Scientist: Which surface of the bacterial large ribosomal subunit protein uL29 does this nanobody cover?

Colleague: A mostly helical patch that includes the N-terminal end. The structures are computed, and every effect I describe reflects how a model rates the interface, with nothing measured.

Scientist: The target is: MELKELRNMNPGELTEREAFLKKELFDLRQQGRLGQVEKPSRFKAIKKEIAQILTIVNERKKDHGQKS

The starting nanobody, numbered sequentially rather than by an antibody scheme, is: QVQLVESGGGLVQAEGSLRLSCLVSGDSYDLEMLGWYRQAPGKQREFVARIGGNGGTSYADSVRGRFTISKDNSKKTLYLQMGSLQPEDTAVYYCRLPYFTDYWGQGTQVTVSS

Co-folded model of the target and the binder:
């Protein structure tokens, strides 16, 4: 999901998206341990999106969240 | 692997109603963060509505109060109930599933005449 779209999500949507992405990451790690067949670009993409969500959440809490 | 098929579009007069459907087929998916988007002639594609796995909804300001998004997980179907339609709602409507990659349907045309 693109960064500009994440920035348009409300806090509840961001929380749900983060939880979904963490579940996906966990599932991919379990599959990799069983078969050693992973898509490193997918792992990286999921981790990047989670980090973007956390950054947005922190920004809104500190300085600009009251207007988002 | 995943296919999204929209249906229910058509021609309707202003103040009319339509219900769009989006069937998600292929590999098993939870219907997480499904959304409707639209693209009017000469405009960029824009967000219309989104529904999460917990049933939480979000709407663009231009459709809030007139459109209702819903889903049926057992049928793997996303819905958009559109009421109080106006000519500015004329667009191709797409459903989207943002899983590994963005999955988009081919779109369904909604035309609202004045």
């Amino acid at each position: 999901m693109e960064l500009k779209e994440l920035r348009n999500m409300n806090p509840g949507e961001l929380t749900e998206r983060e939880a979904f992405l963490k579940k996906e990451l966990f599932d991919l790690r379990q599959q990799g341990r069983l078969g050693q067949v992973e898509k490193p670009s997918r792992f990286k993409a999921i981790k990047k999106e989670i980090a973007q969500i956390l950054t947005i959440v922190n920004e809104r809490k500190k300085d600009h969240g009251q207007k988002s | 692997q995943v296919q999204l098929v929209e249906s229910g579009g058509g021609l309707v007069q202003a103040e009319g109603s339509l219900r769009l459907s989006c069937l998600v087929s292929g590999d098993s998916y939870d219907l997480e963060m499904l959304g409707w988007y639209r693209q009017a002639p000469g405009k960029q594609r824009e967000f219309v509505a989104r529904i999460g796995g917990n049933g939480g909804t979000s709407y663009a300001d231009s459709v809030r109060g007139r459109f209702t998004i819903s889903k049926d997980n057992s049928k793997k179907t996303l819905y958009l109930q559109m009421g109080s339609l106006q000519p500015e709602d004329t667009a191709v409507y797409y459903c989207r599933l943002p899983y590994f990659t963005d999955y988009w349907g081919q779109g369904t045309q909604v035309t609202v005449s004045s």

Each step edits the best design so far, the parent. What comes of Glu32Tyr, Ser58Asn, Arg96Met and Tyr99Trp?

Colleague: The start has no reliable pose, so the old contacts are unknown. The variant is predicted to bind more tightly and becomes the parent. Tyr32 lies against target Glu16 and Phe20 and hydrogen-bonds to Arg17. Asn58 bonds to target Glu13 and the Asn8 backbone. Trp99 rests on target Phe20, its backbone bonding to Arg17, while Met96 finds no steady partner. Removing Glu32 may also suit this acidic patch, but no edit is isolated.

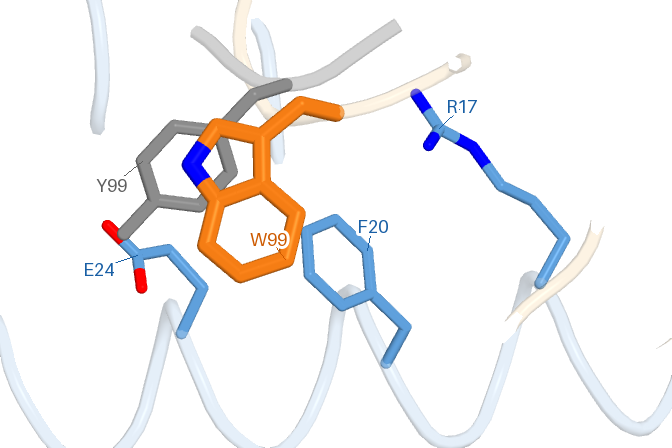
Tyr99Trp near target Arg17, Phe20 and Glu24, with the old side chain gray, the new one orange and target residues blue. These views use one predicted model apiece and draw its polar contacts as dashes; the discussion ignores those that don't recur across predictions.

Scientist: What about Tyr32Arg, Arg50Lys, Asn58Thr and Asp102Arg?

Colleague: Tyr32 and Asn58 hold the contacts just described, Arg50 forms salt bridges with target Glu5 and Glu13, and Asp102 grazes Met1. The set is computed to be strongly unfavorable, leaving no dependable pose. Disturbing several anchors together probably outweighs adding positive charge.

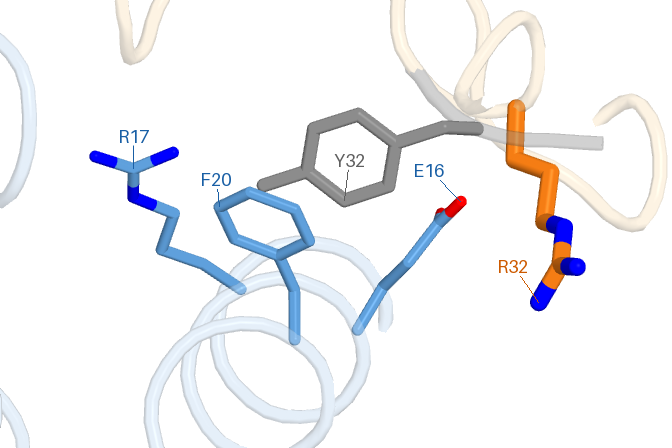
Tyr32Arg laid onto the parent's pose, near target Glu16, Arg17 and Phe20.

Scientist: And Tyr32Gln, Met96Arg, Pro98Ile and Phe100Leu?

Colleague: Tyr32 is as before, Met96 is unengaged, Pro98 touches target Met1 and Arg17, and Phe100 leans on target Arg42. This design is predicted to bind more tightly, and all four edits stay. The restored Arg96 pairs with target Glu5, and Leu100 nestles against Phe20, Glu24 and Ile46. Those gains plausibly outweigh Gln32 keeping only target Phe20 and Ile98 making faint contact.

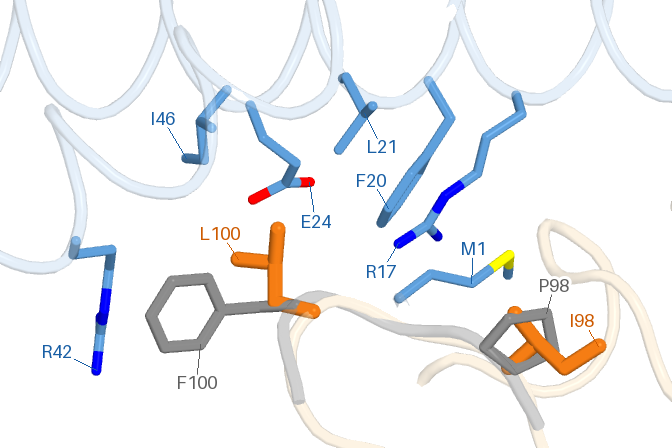
Phe100Leu and Pro98Ile among target Met1, Arg17, Phe20, Glu24 and Ile46.

Scientist: How do Asn54Ala and Arg96Gly fare?

Colleague: Asn54 brushes target Glu16, and Arg96 pairs with Glu5. The variant is predicted to bind far more weakly and has no trustworthy pose. Losing the salt bridge may contribute, though Met96 allowed a pose without it, so glycine's flexibility or Ala54 could matter too.

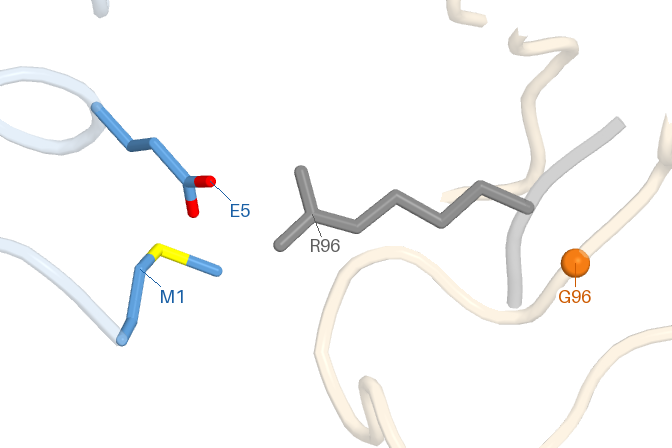
Arg96Gly near target Met1 and Glu5.

Scientist: What happens with Arg50Tyr and Leu100Gln?

Colleague: Arg50 bridges target Glu5 and Glu13, while Leu100 sits on Phe20, Glu24 and Ile46. The pair is computed to be very unfavorable, with no settled pose. Tyrosine lacks the charge and glutamine is polar for a largely greasy spot, so either could be responsible.

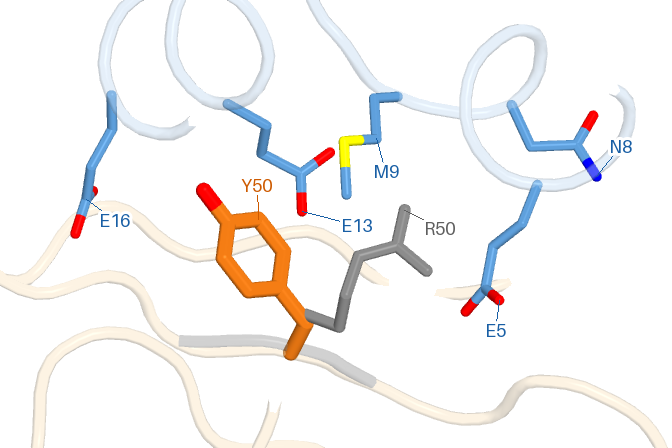
Arg50Tyr laid onto the parent's pose, near target Glu5, Met9 and Glu13.

Scientist: Suppose we take Gln32Asn and Asn58Gly?

Colleague: Gln32 rests on target Phe20, and Asn58 hydrogen-bonds to Glu13. Predicted binding is much weaker, and the pose becomes uncertain. Both side chains shrink, perhaps falling short of their partners.

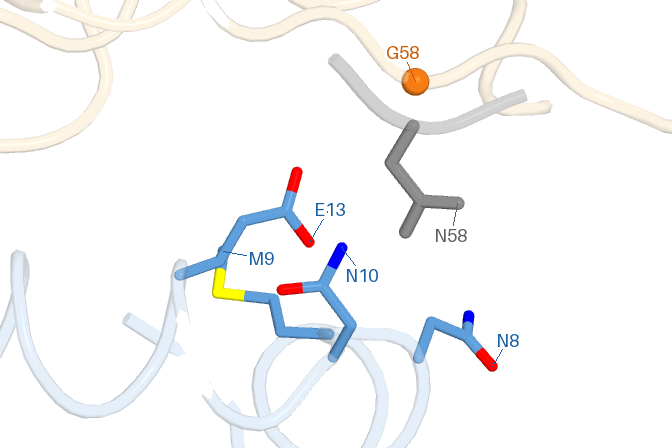
Asn58Gly near target Asn8, Asn10 and Glu13.

Scientist: And Gly52Pro with Gly53Thr?

Colleague: Gly52 skims target Glu16, and Gly53 bonds to it through its backbone. Together the edits are computed to be unfavorable. Thr53 adds bonding and packing with that glutamate, while Pro52 hardly engages, so contacts don't explain the loss. Replacing both flexible glycines may strain CDR2.

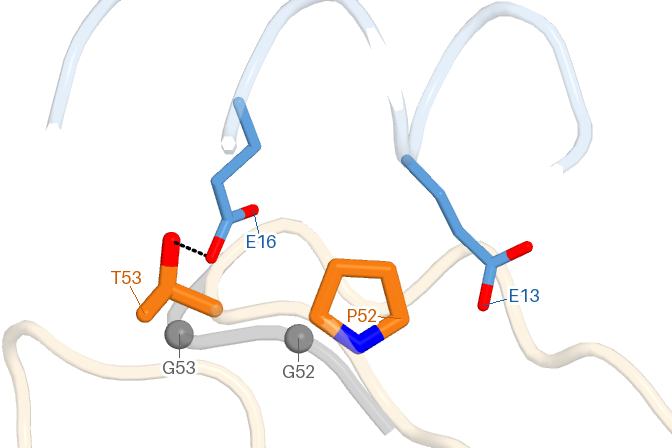
Gly53Thr and Gly52Pro beside target Glu13 and Glu16.

Scientist: What do Asp30Arg and Gly52Thr do?

Colleague: Asp30 has no steady partner, and Gly52 only skims target Glu16. Tighter binding is predicted, making this the parent. Thr52 packs against target Glu13 and Glu16 and hydrogen-bonds to the latter. Binder Asn54 also engages that glutamate as binder Met33 leaves it. A small hydroxyl-bearing side chain seems to suit these acids, though Arg30, still without contacts, might help through overall charge.

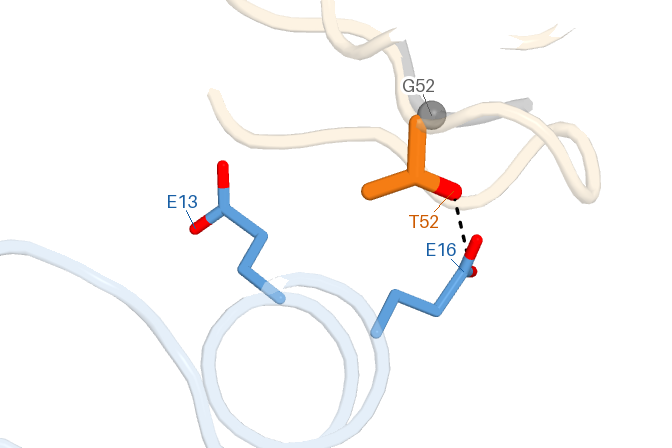
Gly52Thr beside target Glu13 and Glu16.

Scientist: How about Arg50Lys and Arg96Val?

Colleague: Both arginines pair with target Glu5, and Arg50 also reaches Glu13 and Met9. The result is predicted to bind far more weakly, without a credible pose. Valine drops a charge, and lysine may not span two carboxylates as arginine's broad guanidinium can.

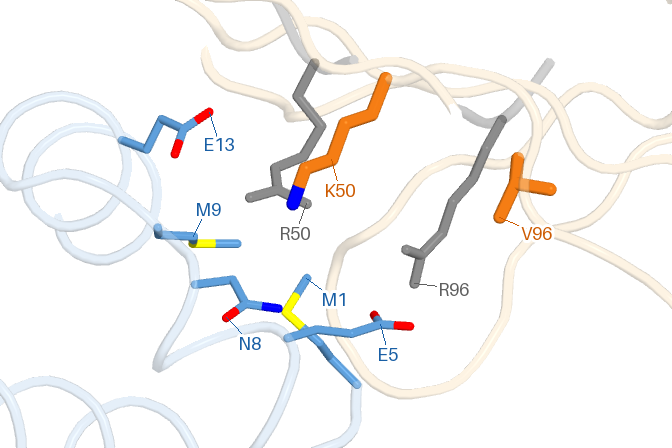
Arg50Lys and Arg96Val near target Glu5, Met9 and Glu13.

Scientist: What follows from Gly53Glu and Ile98Phe?

Colleague: Gly53's backbone bonds to target Glu16, and Ile98 touches Met1. Predicted binding is about unchanged, so the parent stands. Phe98 covers target Met1 and Met9, while Glu53 keeps the backbone bond but brings like charge near Glu16. Packing and repulsion may cancel.

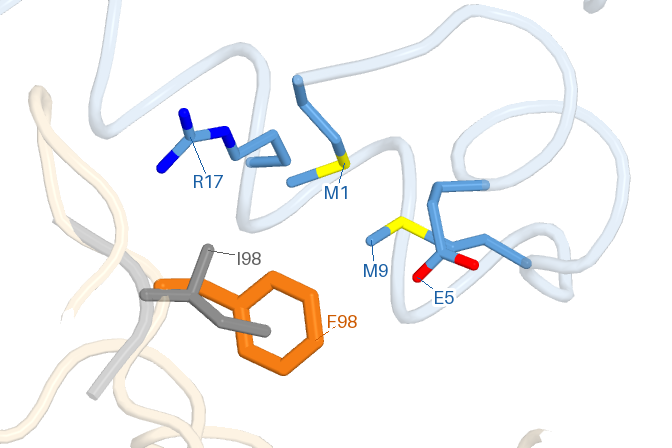
Ile98Phe near target Met1 and Met9.

Scientist: And Asn58Ser with Ile98Val?

Colleague: Asn58 bonds to target Glu13 and the Asn8 backbone, and Ile98 lies on Met1. This variant is predicted to bind more weakly. Val98 keeps its contact, but Ser58 retains only the bond to target Glu13, and binder Tyr37 and Arg50 lose contacts with target Glu5. Serine may be too short to tie down this edge.

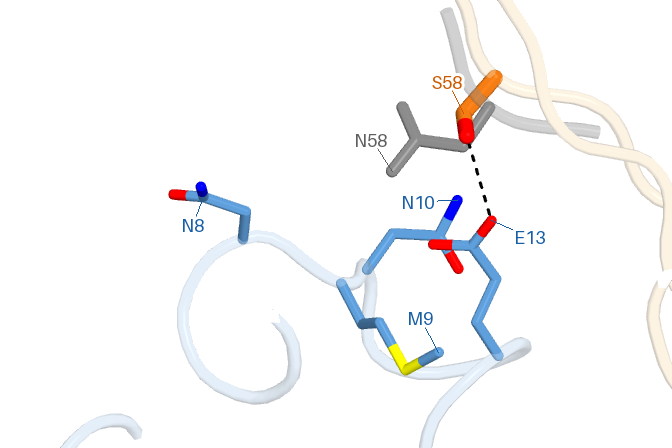
Asn58Ser near target Asn8 and Glu13.

Scientist: Where do Gly56Ile and Trp99Gly lead?

Colleague: Gly56 has no regular contact, while Trp99 stacks on target Phe20 and bonds to Arg17 through its backbone. The pair is computed to be favorable and is carried forward. Ile56 covers target Gly12, where the lack of a side chain leaves room. Gly99 keeps the backbone bond, so the ring appears dispensable. Binder Tyr37, Ile98 and Leu100 lose some packing, and the credit can't be divided.

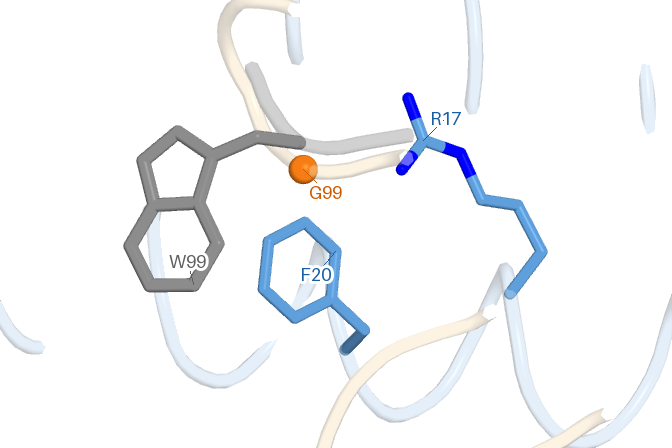
Trp99Gly near target Arg17 and Phe20.

Scientist: What about Arg96Asp and Ile98Val?

Colleague: Arg96 pairs with target Glu5, and Ile98 now just grazes Met1 and Arg17. Much weaker binding is predicted. Asp96 has no partner, the backbone bond to target Arg17 shifts from Gly99 to Val98, and Leu100 leaves target Ile46. Reversing the charge beside a glutamate is the likeliest cause.

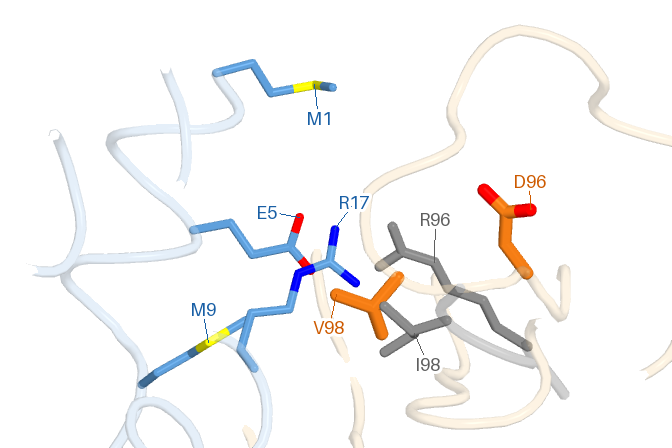
Ile98Val and Arg96Asp near target Met1, Glu5 and Arg17.

Scientist: And Met33His, Thr52Pro, Ile56Arg and Asn58His?

Colleague: Met33 packs on target Met9 and Glu13, Thr52 on Glu13 and Glu16, and Ile56 on Gly12, while Asn58 bonds to Asn8 and Glu13. The combination is computed to be highly unfavorable, and no clear pose emerges. Too much probably changes around target Glu13, including the loss of threonine's hydroxyl.

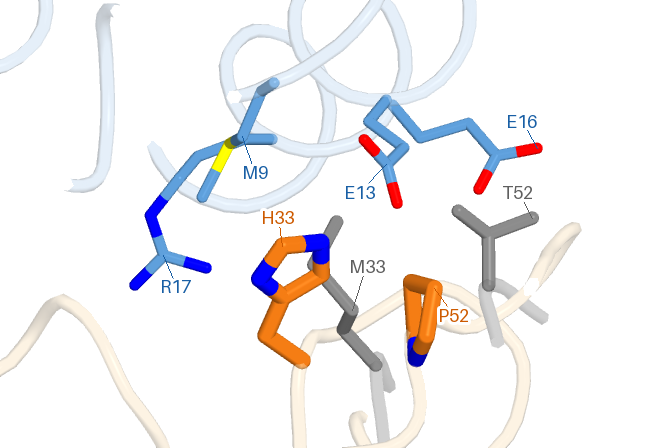
Met33His and Thr52Pro near target Met9, Glu13 and Glu16.

Scientist: How do Ser28Thr, Ile56Arg, Asn58Gly and Leu100Val compare?

Colleague: Ser28 is unengaged, Ile56 covers target Gly12, Asn58 holds Asn8 and Glu13, and Leu100 touches Ile46. They are computed to be unfavorable. Arg56 gains a salt bridge to target Glu16, and Val100 reaches Phe20 and Glu24 too. However, Gly58 makes no hydrogen bonds and Arg50 loses target Glu5, which may cost more.

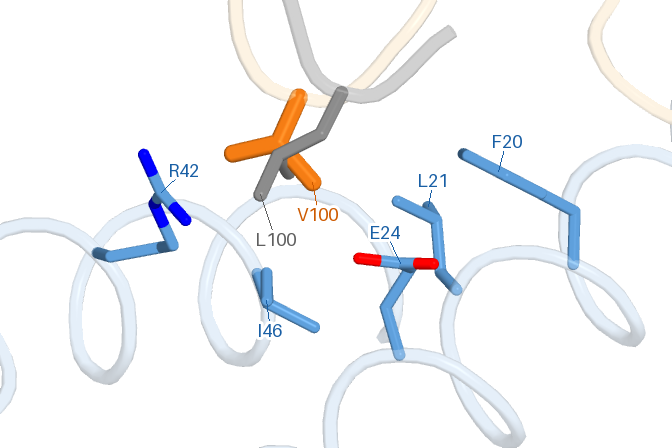
Leu100Val near target Phe20, Glu24 and Ile46.

Scientist: What of Asn54Asp, Ile56Tyr, Arg96Lys and Leu100Val?

Colleague: Asn54 engages target Glu16, Ile56 Gly12, Arg96 Glu5 and Leu100 Ile46. This design is predicted to bind far more weakly. Lys96 keeps the salt bridge and Val100 packs broadly, so suspicion falls on Asp54, which puts like charge beside target Glu16, and Tyr56, which abandons Gly12.

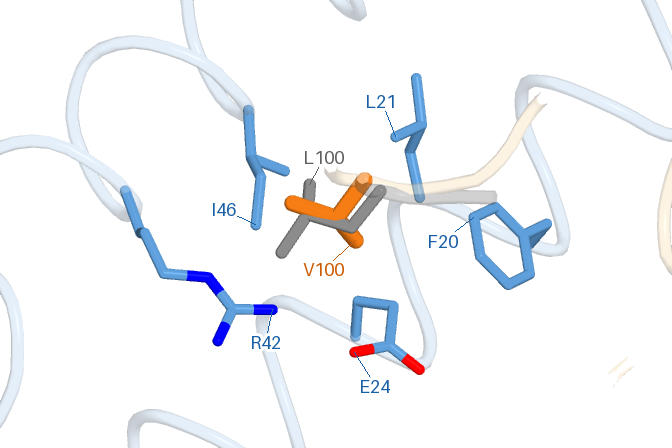
Leu100Val among target Phe20, Glu24, Arg42 and Ile46.

Scientist: And Leu31Thr, Arg50Tyr, Ile56Val and Thr57Asp?

Colleague: Leu31 brushes target Phe20, Arg50 bridges Glu5 and Glu13, Ile56 covers Gly12, and Thr57's backbone bonds to Asn10. The computed effect is severely unfavorable, with no convincing pose. That happens whenever Arg50 is replaced, suggesting it is an anchor, though it never changes alone.

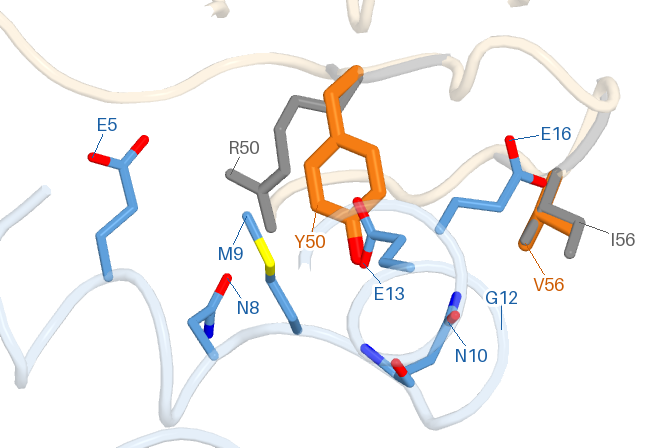
Arg50Tyr and Ile56Val laid onto the parent's pose, near target Glu5, Gly12 and Glu13.

Scientist: What about Asn54Ser, Ile56Arg, Asn58Ser and Ile98Glu?

Colleague: Asn54 holds target Glu16, Ile56 Gly12, and Asn58 both Asn8 and Glu13, while Ile98 skims Met1 and Arg17. Binding is predicted to be much weaker. Ser54 and Arg56 engage target Glu16, and Glu98 contacts Met1 and Arg17. But Ser58 misses target Asn8, and Tyr37 and Arg50 release target Glu5. Again, gains elsewhere seem unable to replace that edge.

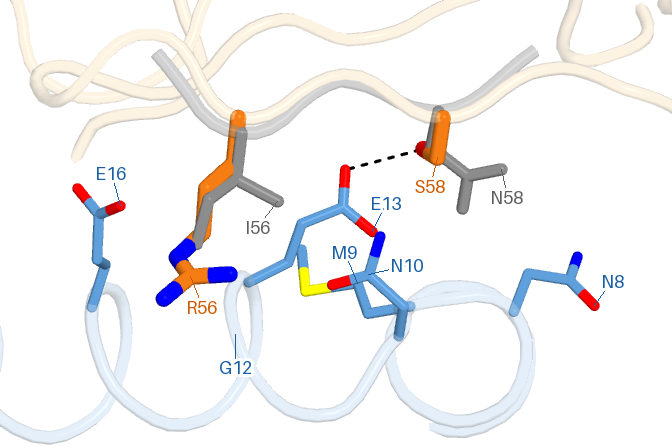
Asn58Ser and Ile56Arg near target Asn8, Gly12, Glu13 and Glu16.

Scientist: And Thr52Tyr with Gly99His?

Colleague: Thr52 packs between target Glu13 and Glu16, bonding to the latter, and Gly99's backbone bonds to Arg17. The edits are computed to be strongly unfavorable. His99 keeps that bond and adds target Phe20. Tyr52 bonds to target Glu13 instead, while Met33 and Arg50 come off target Met9, so the bulky ring may wedge the surfaces apart.

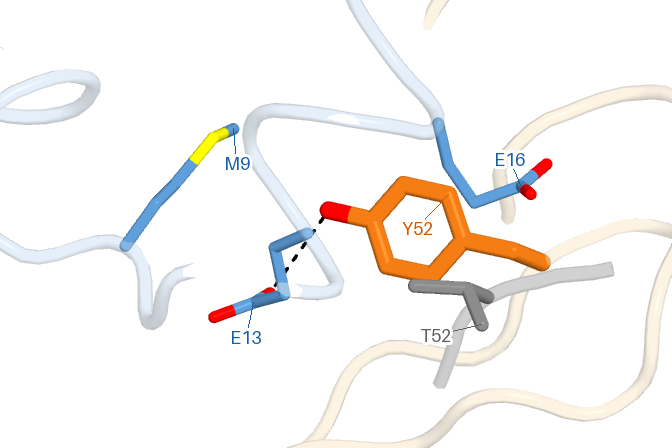
Thr52Tyr near target Met9, Glu13 and Glu16.

Scientist: Which design is best overall?

Colleague: The parent formed by Gly56Ile and Trp99Gly. It is predicted to bind far more tightly than the start, with moderate confidence in its interface.

Its sequence is: QVQLVESGGGLVQAEGSLRLSCLVSGDSYRLQMLGWYRQAPGKQREFVARITGNGITNYADSVRGRFTISKDNSKKTLYLQMGSLQPEDTAVYYCRLIGLTDYWGQGTQVTVSS

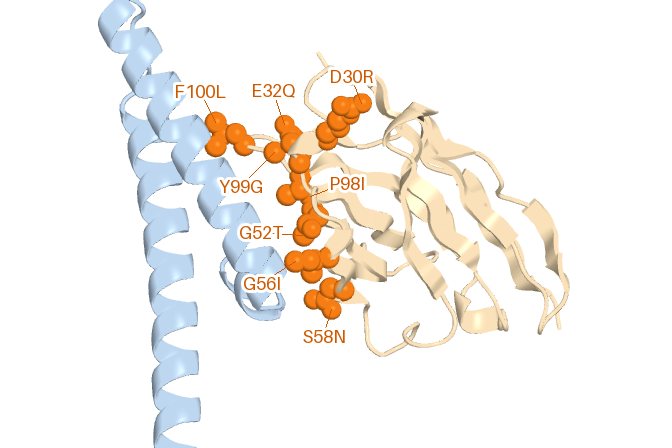
The final complex, target pale blue and binder pale orange, with side chains that differ from the start as orange spheres.

Scientist: So what does this target want from a binder?

Colleague: The predictions favor meeting its glutamates with positive charge and hydrogen bonds, though edits come in groups, so individual roles are inferred. Binder Arg50 bridges target Glu5 and Glu13, with Arg96 and Tyr37 also holding Glu5. Binder Asn58 ties target Asn8 to Glu13, and compact Thr52 and neutral Asn54 meet target Glu16.

Hydrophobic side chains are favored at binder Met33, Ile56 and Leu100, against target Met9, Gly12 and Ile46 respectively. Binder positions 53, 57 and 99 bond through their backbones. The predictions argue against replacing Arg50, shortening Asn58, putting acids at binder 54 or 96, or placing proline or a large ring at binder 52.